# Reshaping a minibinder against ribosomal silencing factor RsfS

The target was ribosomal silencing factor RsfS from Bacteroidota, a member of a family that keeps the large and small ribosomal subunits apart. The site comprised a sheet bearing aromatic, aliphatic and acidic side chains, together with neighbouring loops and a hydrophobic helical patch.

Target sequence: MAKKRKGASAEKLSDVIVKGMQEKKATDIVIMDLRKIKNAVADFFVICSGNSDKQLDAISDSVDAEVFKTLKENPWHTEGKNNKEWMLLDYIDVVVHIFRKDRREFYALERLWGDADITEIEDGK

Starting binder, 65 residues: SPEEEEKIFNEIKEMLYNRVVRLARHKFGGKVTEEMVEKLRKEVDEADDIGEVFLAFKDFRDSIN

The predicted pose of the binder on its target:
Amino acid sequence: MAKKRKGASAEKLSDVIVKGMQEKKATDIVIMDLRKIKNAVADFFVICSGNSDKQLDAISDSVDAEVFKTLKENPWHTEGKNNKEWMLLDYIDVVVHIFRKDRREFYALERLWGDADITEIEDGK
Amino acid sequence: SPEEEEKIFNEIKEMLYNRVVRLARHKFGGKVTEEMVEKLRKEVDEADDIGEVFLAFKDFRDSIN
């Protein structure tokens, strides 16, 4: 049964996801806080880029592993294993988006929600 | 190009639509009727920006309750 989390905040989950992304050298990491957007589909989107199909898979696996290790949660749904341009891990109140870098600017999710609060994570922080 | 931008926006709308329907069916089961899903599909397809998509999602959720 997919449910909203009770033991850890969506903010903590987002931070753990970022750690998983950084472990596999993801770039352009952004946390989108959607909580003040009326009728938004999630509390946070956490978005990053990878340079290759293999790196997208590695980032996805690292996020999955880090979240399970730290919070004992698995994604409720995943997509994109056959589409090497956009991968998604859905934790219900936080949704992870992993893009091929050459496609990231075209999707521009962080710009599509003009009212979202955007936090950019610099490499090595 | 405008045509490429429209195709990308449609991919985003499709991802969001599929997720909203999937989550609603998981949480509410049979309360989610085919009529509700069909109405949502039409409103999302007709939406020209993300705000209109979110309004469609609100109407969909309200119709379940």
């Amino acid at each position: 049964m997919a449910k909203k989390r009770k033991g850890a905040s969506a903010e903590k989950l987002s931070d753990v996801i970022v750690k998983g992304m950084q472990e596999k050298k993801a770039t352009d990491i952004v946390i989108m806080d959607l909580r003040k957007i009326k009728n938004a589909v999630a509390d946070f989107f956490v978005i990053c880029s990878g340079n290759s199909d293999k790196q997208l898979d590695a980032i996805s696996d690292s996020v999955d592993a880090e979240v399970f290790k730290t919070l004992k949660e698995n994604p409720w749904h995943t997509e994109g294993k056959n589409n090497k341009e956009w991968m998604l891990l859905d934790y219900i109140d936080v949704v992870v988006h992993i893009f091929r870098k050459d496609r990231r600017e075209f999707y521009a999710l962080e710009r599509l929600w003009g009212d979202a609060d955007i936090t950019e994570i610099e490499d090595g922080k | 190009s405008p045509e490429e931008e429209e195709k990308i926006f449609n991919e985003i709308k499709e991802m969001l639509y599929n997720r909203v329907v999937r989550l609603a069916r998981h949480k509410f089961g049979g309360k989610v009727t085919e009529e509700m899903v069909e109405k949502l599909r039409k409103e999302v397809d007709e939406a020209d920006d993300i705000g209109e998509v979110f309004l469609a999602f609100k109407d969909f959720r309200d119709s379940i309750n």

The binder's first helix initially ran from the target's Tyr107, past Trp86 and Asp90, to Trp76, while its third helix lay against the target's Val41 loop, Leu112 and Trp113. All structures were modelled and all binding effects predicted from those models, with nothing measured. Each candidate was a mutated copy of the best binder so far, called the parent.

## 1. Position 50

With valine in place of Ile50, the binder was predicted to roughly match the parent. Both side chains rested against the target's Leu112 and Trp113, so isoleucine's extra carbon seemed to add little here. The mutation was not carried forward.

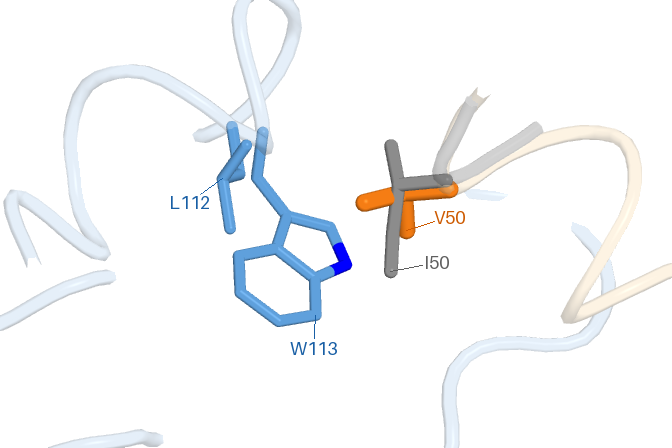
Valine (new side chain, orange) in place of Ile50 (old, gray), with target Leu112 and Trp113 (blue). Throughout, dashed lines are the polar contacts of just the one model drawn; some don't hold up in repeat predictions, and the text doesn't count them.

## 2. Positions 8, 12 and 58

Putting methionine in place of Ile8, phenylalanine in place of Ile12 and glutamine in place of Lys58 decreased the predicted affinity. In the parent, both isoleucines met the hydrophobic patch around the target's Tyr107, and Lys58 touched its Asn39. The candidate could not be placed reliably, so crowding of that patch remained only a guess. The parent stayed.

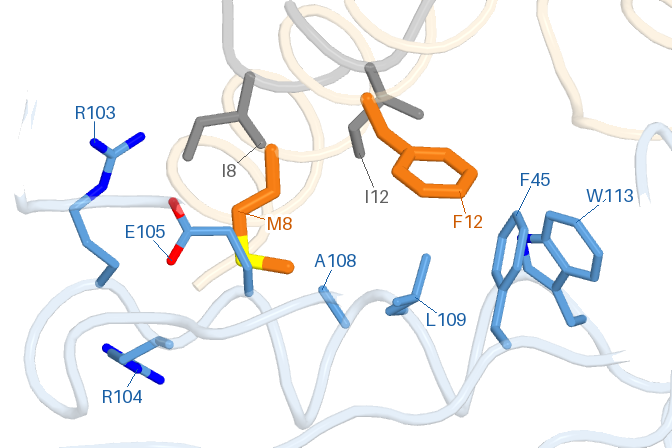
Phenylalanine in place of Ile12 and methionine in place of Ile8, with target residues including Phe45, Leu109 and Trp113.

## 3. Positions 26 and 58

The computed effect of leucine in place of His26 and tyrosine in place of Lys58 was strongly negative. His26 had leaned on the target's Ala2 and Trp76, and Lys58 on its Asn39. No dependable binding mode emerged to show which mutation did the damage, and both were dropped.

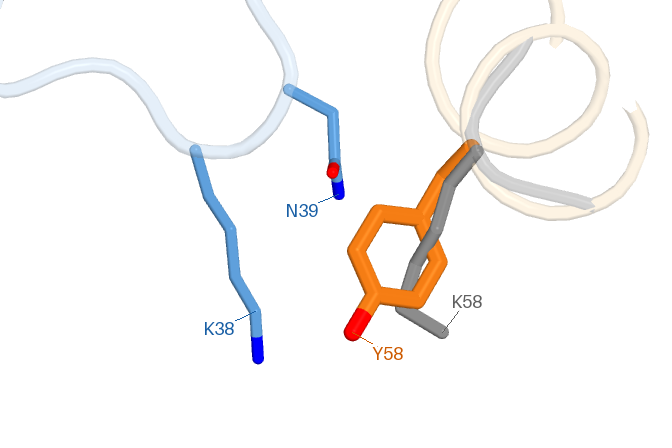
Tyrosine in place of Lys58, overlaid on the parent's pose, with target Lys38 and Asn39.

## 4. Position 12

For predicted binding, leucine in place of Ile12 was harmful. Isoleucine had reached the target's Trp86, Tyr107, Leu109 and Leu112, whereas leucine met only Leu109 and Trp113. The binder's Glu11 also stopped packing against Tyr107. The two side chains are isomers, so the position of the branch probably mattered. Isoleucine stayed.

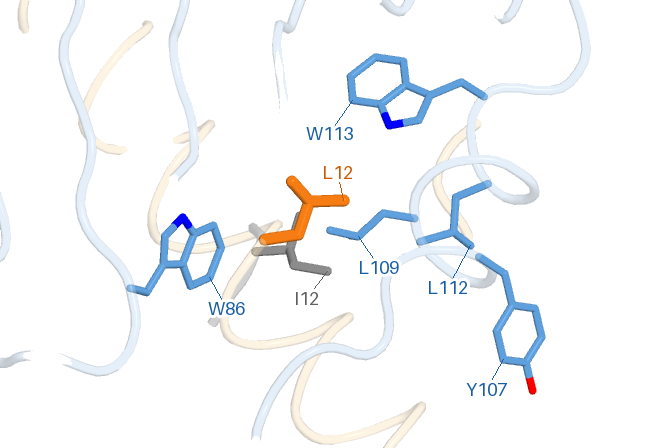
Leucine in place of Ile12, with target Trp86, Tyr107, Leu109, Leu112 and Trp113.

## 5. Positions 8, 26 and 51

With valine in place of Ile8, tyrosine in place of His26 and lysine in place of Gly51, the binder was predicted to outbind the parent. The pose shifted, and position 8 left the target's Phe106 and Tyr107 for Glu85. Tyrosine kept the target's Trp76 and added Ile92, while lysine reached its Leu112 from a position that had lacked a stable partner.

The binder's Ile12, Met15 and Leu16 gained the target's Asn83, Glu79 and Trp86, respectively. This packing apparently outweighed a lost salt bridge and hydrogen bond to the target's Arg103 and Tyr107. No single mutation could be credited, and all three entered the new parent.

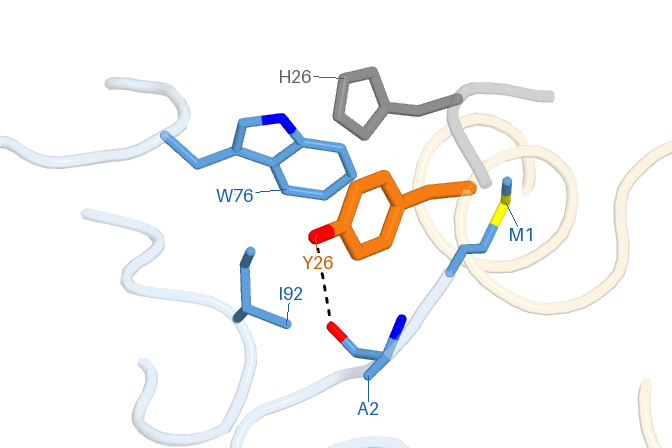
Tyrosine in place of His26, with target Met1, Ala2, Trp76 and Ile92.

## 6. Position 57

Within the binder, tryptophan in place of Phe57 lowered the modelled affinity. Phenylalanine had no persistent target contact in this parent, while the larger ring reached the target's Val41. That added contact did not explain the decline. Phenylalanine was retained.

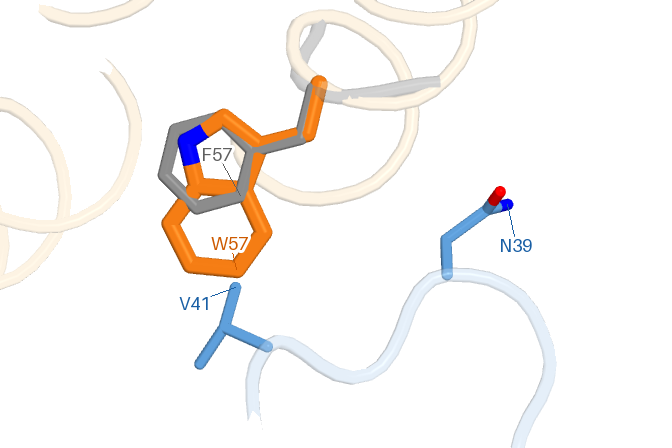
Tryptophan in place of Phe57, with target Asn39 and Val41 and the parent overlaid on the new pose.

## 7. Position 22

The predicted effect of leucine in place of Arg22 was sharply negative. Arginine had lain against the target's Trp76 and His77, hydrogen-bonded to His77 and formed a salt bridge with Glu79. Leucine can supply neither polar interaction, which may be why the candidate found no convincing placement. Arginine stayed.

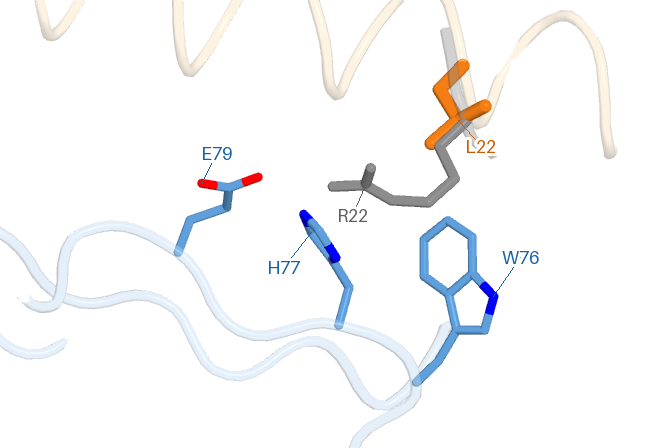
Leucine in place of Arg22, with target Trp76, His77 and Glu79.

## 8. Positions 8, 23 and 26

Together, alanine in place of Val8, arginine in place of Leu23 and phenylalanine in place of Tyr26 were very harmful to computed binding. The outgoing residues had touched the target at Glu85, at Val41, and at Trp76 and Ile92, respectively. A charge beside Val41 may have been unwelcome, but the pose was too uncertain to tell. None was kept.

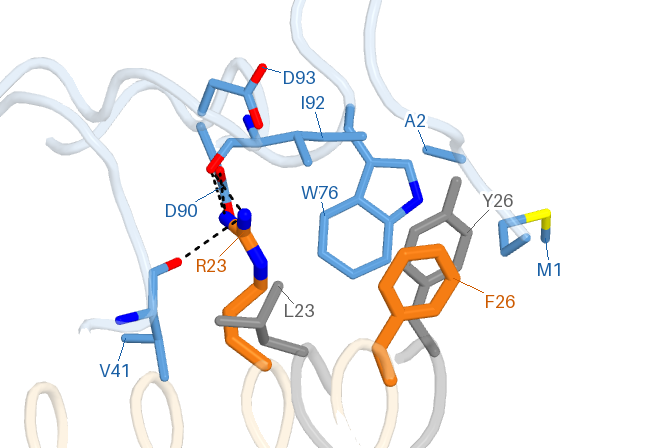
Arginine in place of Leu23 and phenylalanine in place of Tyr26, with target residues including Val41, Trp76 and Ile92.

## 9. Position 26

With tryptophan in place of Tyr26, the binder was expected to underperform the parent. The residue still met the target's Trp76 and Ile92, and added Ala2, Lys3 and a main-chain hydrogen bond to Met1. However, the binder shifted, pulling Ile12 and Met15 off the target's Asn83 and Glu79. Contacts with a possibly mobile terminus may have been poor compensation. Tyrosine stayed.

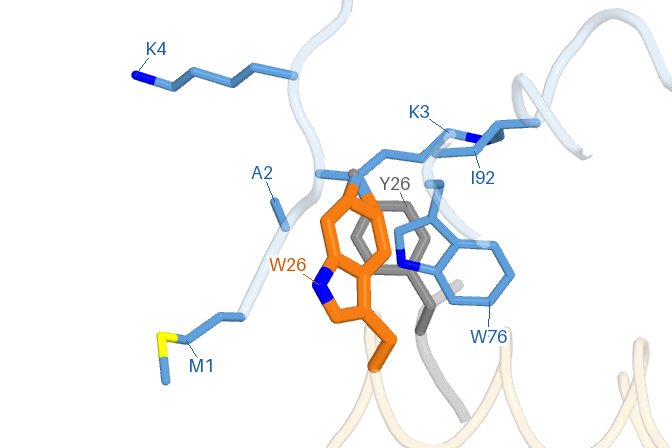
Tryptophan in place of Tyr26, with target Met1 through Lys4, Trp76 and Ile92.

## 10. Position 20

Putting phenylalanine in place of Val20 increased the predicted affinity. Valine had made no lasting target contact, but the ring reached the target's Val41, plausibly filling a hydrophobic gap. The binder's Arg19 also gained packing against the target's Leu88, and its Ile50 against the target's Leu109 and Leu112. This candidate became the parent.

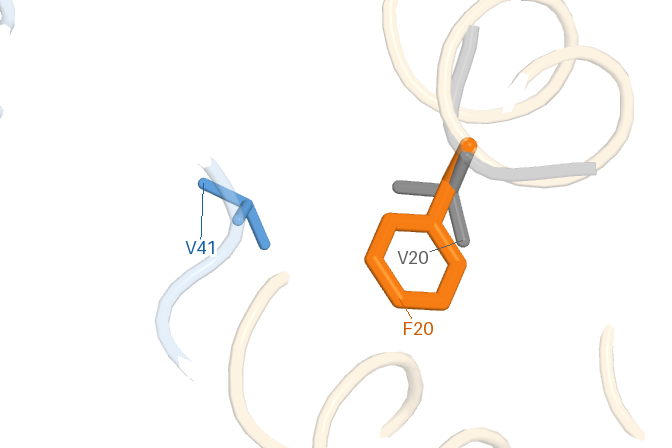
Phenylalanine in place of Val20, with target Val41.

## 11. Positions 15 and 27

The modelled effect of tyrosine in place of both Met15 and Lys27 was strongly negative. Position 15 traded the target's Glu79 and Trp86 for His77, Leu88 and a hydrogen bond to Asp90, while position 27 lost its glancing contact with the target's N-terminus. The shifted pose also took Ile12 off the target's Asn83 and Tyr107 and put the binder's Glu5 near the target's Glu85, a likely repulsion. Neither mutation was kept.

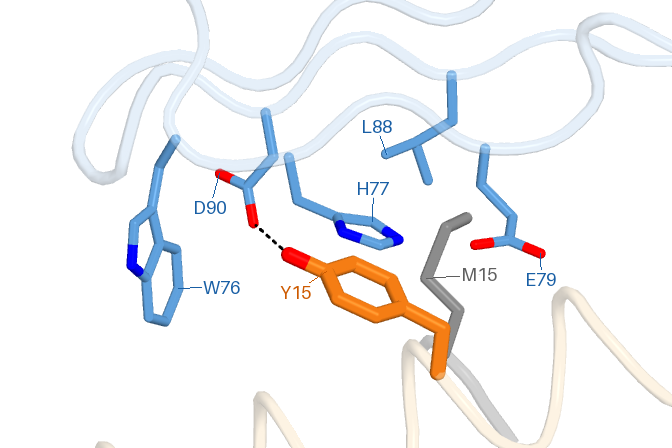
Tyrosine in place of Met15, with target residues including His77, Leu88 and Asp90 and the parent overlaid on the new pose.

## 12. Position 19

For predicted binding, lysine in place of Arg19 was detrimental. Lysine preserved the salt bridge to the target's Asp90 but lost the hydrogen bonds to the backbone of its Val41 and Ile92. Charge alone seemed insufficient where arginine's broad guanidinium group could engage all three partners. The parent stood.

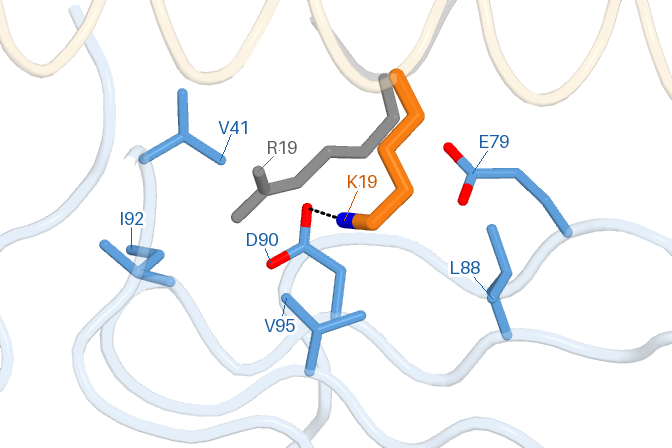
Lysine in place of Arg19, with target residues including Val41, Asp90 and Ile92.

## 13. Positions 16 and 51

With tyrosine in place of Leu16 and leucine in place of Lys51, the binder was predicted to fall far short of the parent. Leu16 had sat against the target's Trp86, and Lys51 against its Leu112. Tyrosine may have been too bulky beside Trp86, though there was no trustworthy pose to check. Both mutations were discarded.

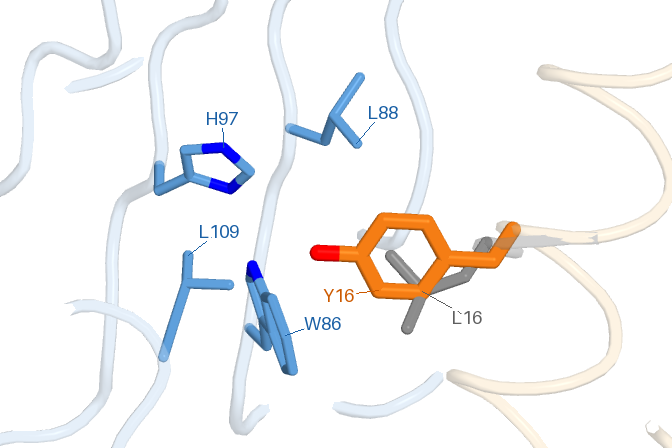
Tyrosine in place of Leu16, overlaid on the parent's pose, with target Trp86, Leu88, His97 and Leu109.

## 14. Positions 23 and 50

Within the binder, glycine in place of Leu23 and valine in place of Ile50 raised the computed affinity. Glycine gave up the target's Trp76 and only grazed Val41, while valine kept the target's Trp86 and Tyr107 but released Leu109 and Leu112.

Elsewhere, the binder's Lys27 gained a hydrogen bond to the target's Ala40 backbone, and its Phe28 and Arg61 made new contacts with the target's Asn39, which lost a bond to binder Asp62. Smaller side chains perhaps let the binder settle against this loop. Both mutations were carried forward.

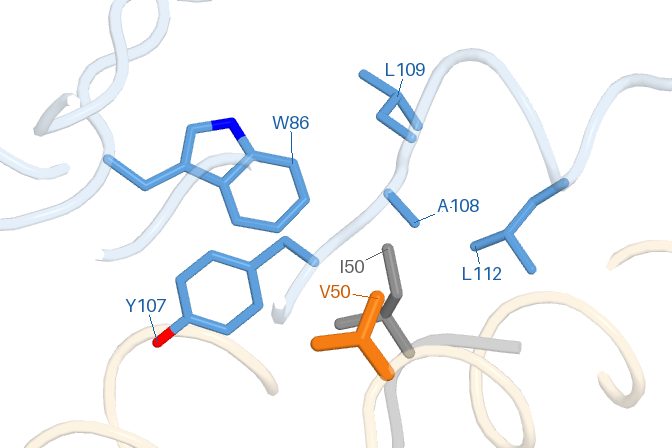
Valine in place of Ile50, with target residues including Trp86, Tyr107, Leu109 and Leu112.

## 15. Positions 15 and 28

The predicted effect of arginine in place of Met15 and glutamate in place of Phe28 was severely negative. Arginine formed a salt bridge with the target's Glu79 and a hydrogen bond to its Trp86 backbone, but left Leu88. Glutamate lost phenylalanine's contact with the target's Asn39. As the pose moved, the binder's Leu16 also came off Trp86, suggesting that the new polar bonds could not repay the lost packing. The parent stayed.

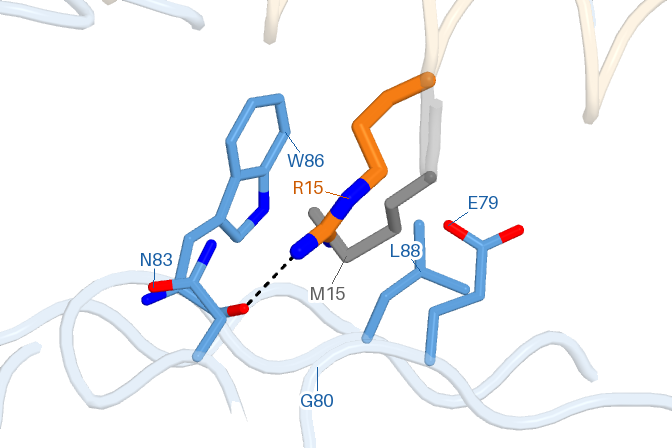
Arginine in place of Met15, with target residues including Glu79, Trp86 and Leu88.

## 16. Position 19

On this parent, lysine in place of Arg19 was again harmful to modelled binding. This time it held both the target's Asp90 and the Ile92 backbone, but still missed the Val41 backbone. That bond was absent from both lysine candidates, making it a likely part of arginine's advantage. Arginine was retained.

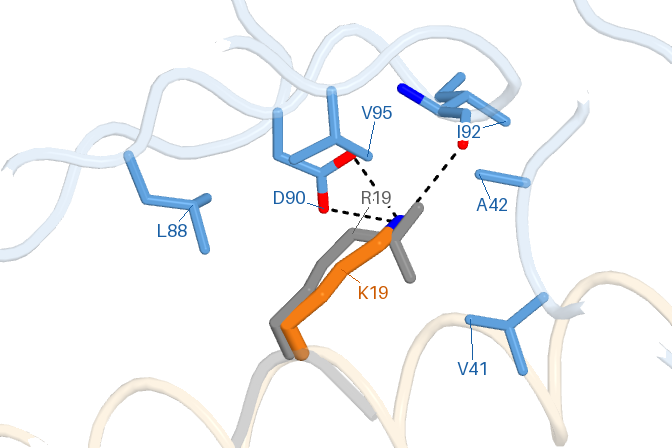
Lysine in place of Arg19, with target residues including Val41, Leu88, Asp90 and Ile92.

## 17. Positions 54 and 61

With tyrosine in place of Phe54 and phenylalanine in place of Arg61, the binder was expected to outbind the parent. Tyrosine kept the target's Leu109 and Leu112, exchanged Trp113 for Tyr107 and hydrogen-bonded to the Tyr107 backbone. Position 61 stayed on the target's Trp113 and swapped Asn39 for Val41, while the binder's Phe20 gained the target's Phe45 and Leu112. Together, the rings seemed to cover this hydrophobic surface more fully, and both mutations were kept.

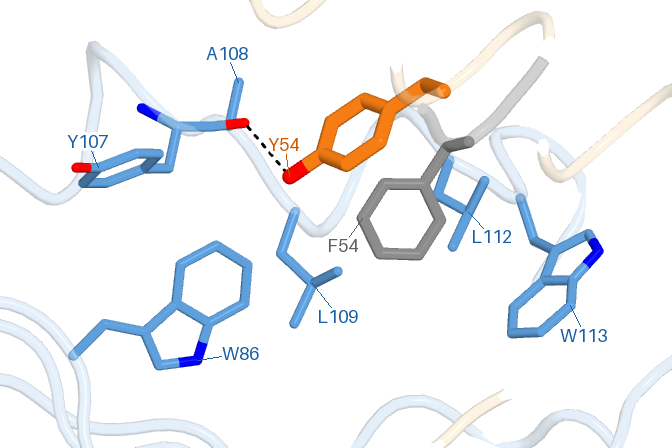
Tyrosine in place of Phe54, with target residues including Tyr107, Leu109, Leu112 and Trp113.

## 18. Positions 57, 58 and 61

Putting tryptophan in place of Phe57, asparagine in place of Lys58 and arginine in place of Phe61 reduced the predicted affinity. Tryptophan gained the target's Val41 and Trp113, and arginine hydrogen-bonded to its Lys38 and Asn39. However, asparagine lost lysine's bond to the target's Leu112 backbone, and the binder's Phe20 withdrew from the target's Phe45 and Leu112. The losses presumably dominated, and the parent stood.

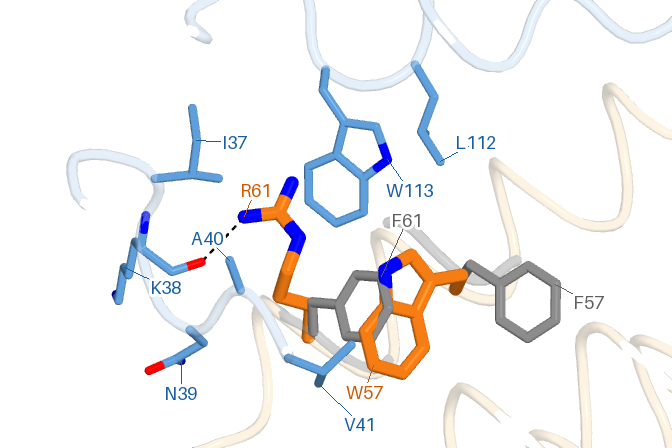
Arginine in place of Phe61 and tryptophan in place of Phe57, with target residues including Lys38, Asn39, Val41 and Trp113.

## 19. Positions 11 and 28

The computed effect of aspartate in place of Glu11 and glycine in place of Phe28 was strongly negative. Aspartate settled against the target's Asn83, which glutamate had only brushed, but glycine abandoned its Asn39. The binder's Lys27 lost its bond to the target's Ala40, and its Phe20 traded the target's Phe45 for Trp113. Glycine may have loosened the helix as well as removing packing, although it was not tested alone. Neither mutation was kept.

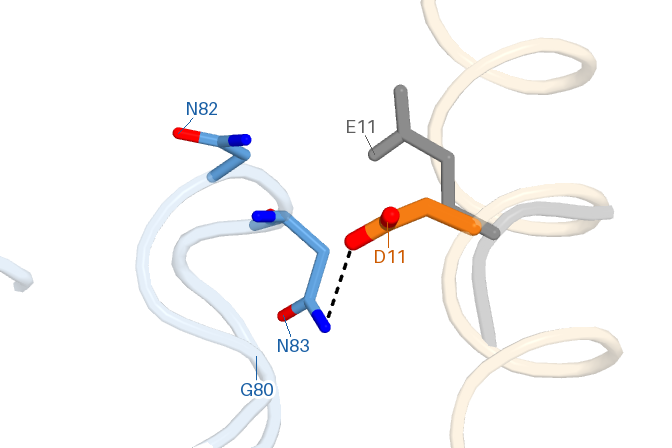
Aspartate in place of Glu11, with target Gly80, Asn82 and Asn83.

## What RsfS wants from a binder

Candidate 17 was the best overall, with a confidently modelled interface and far better predicted binding than the starting design.

Final binder: SPEEEEKVFNEIKEMLYNRFVRGARYKFGGKVTEEMVEKLRKEVDEADDVKEVYLAFKDFFDSIN

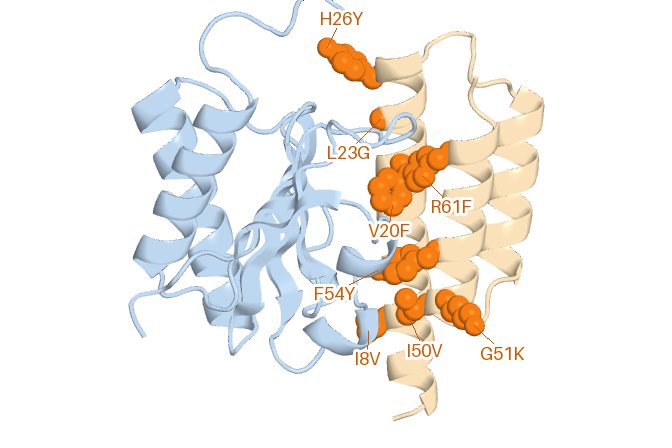
The final complex, with the target pale blue, the binder pale orange and side chains that differ from the start as orange spheres.

The predictions favored two arginines on the binder's first helix, facing the target's acidic Glu79 and Asp90. Arg19 combined a salt bridge with hydrogen bonds to the target's backbone, and Arg22 paired with both acids. Beside them, the favored binders set the nonpolar, nonaromatic Ile12, Met15 and Leu16 around the target's Trp86, and Tyr26 against its Trp76 and Ile92.

Across the target's hydrophobic surface from Val41 to Tyr107, the models favored aromatic rings at binder positions 20, 54 and 61, though only Phe20's benefit was isolated. Lys27 and Lys58 supplied further hydrogen bonds to the target's backbone, Phe28 covered its Asn39, and smaller residues at binder positions 23 and 50 helped as a pair.

The predictions argued against lysine at 19, leucine at 12 or 22, and tryptophan at 26 or 57. Replacing Met15 or Phe28 also went with large predicted losses, although always alongside other mutations. New contacts often failed to pay when they displaced established packing or backbone hydrogen bonds.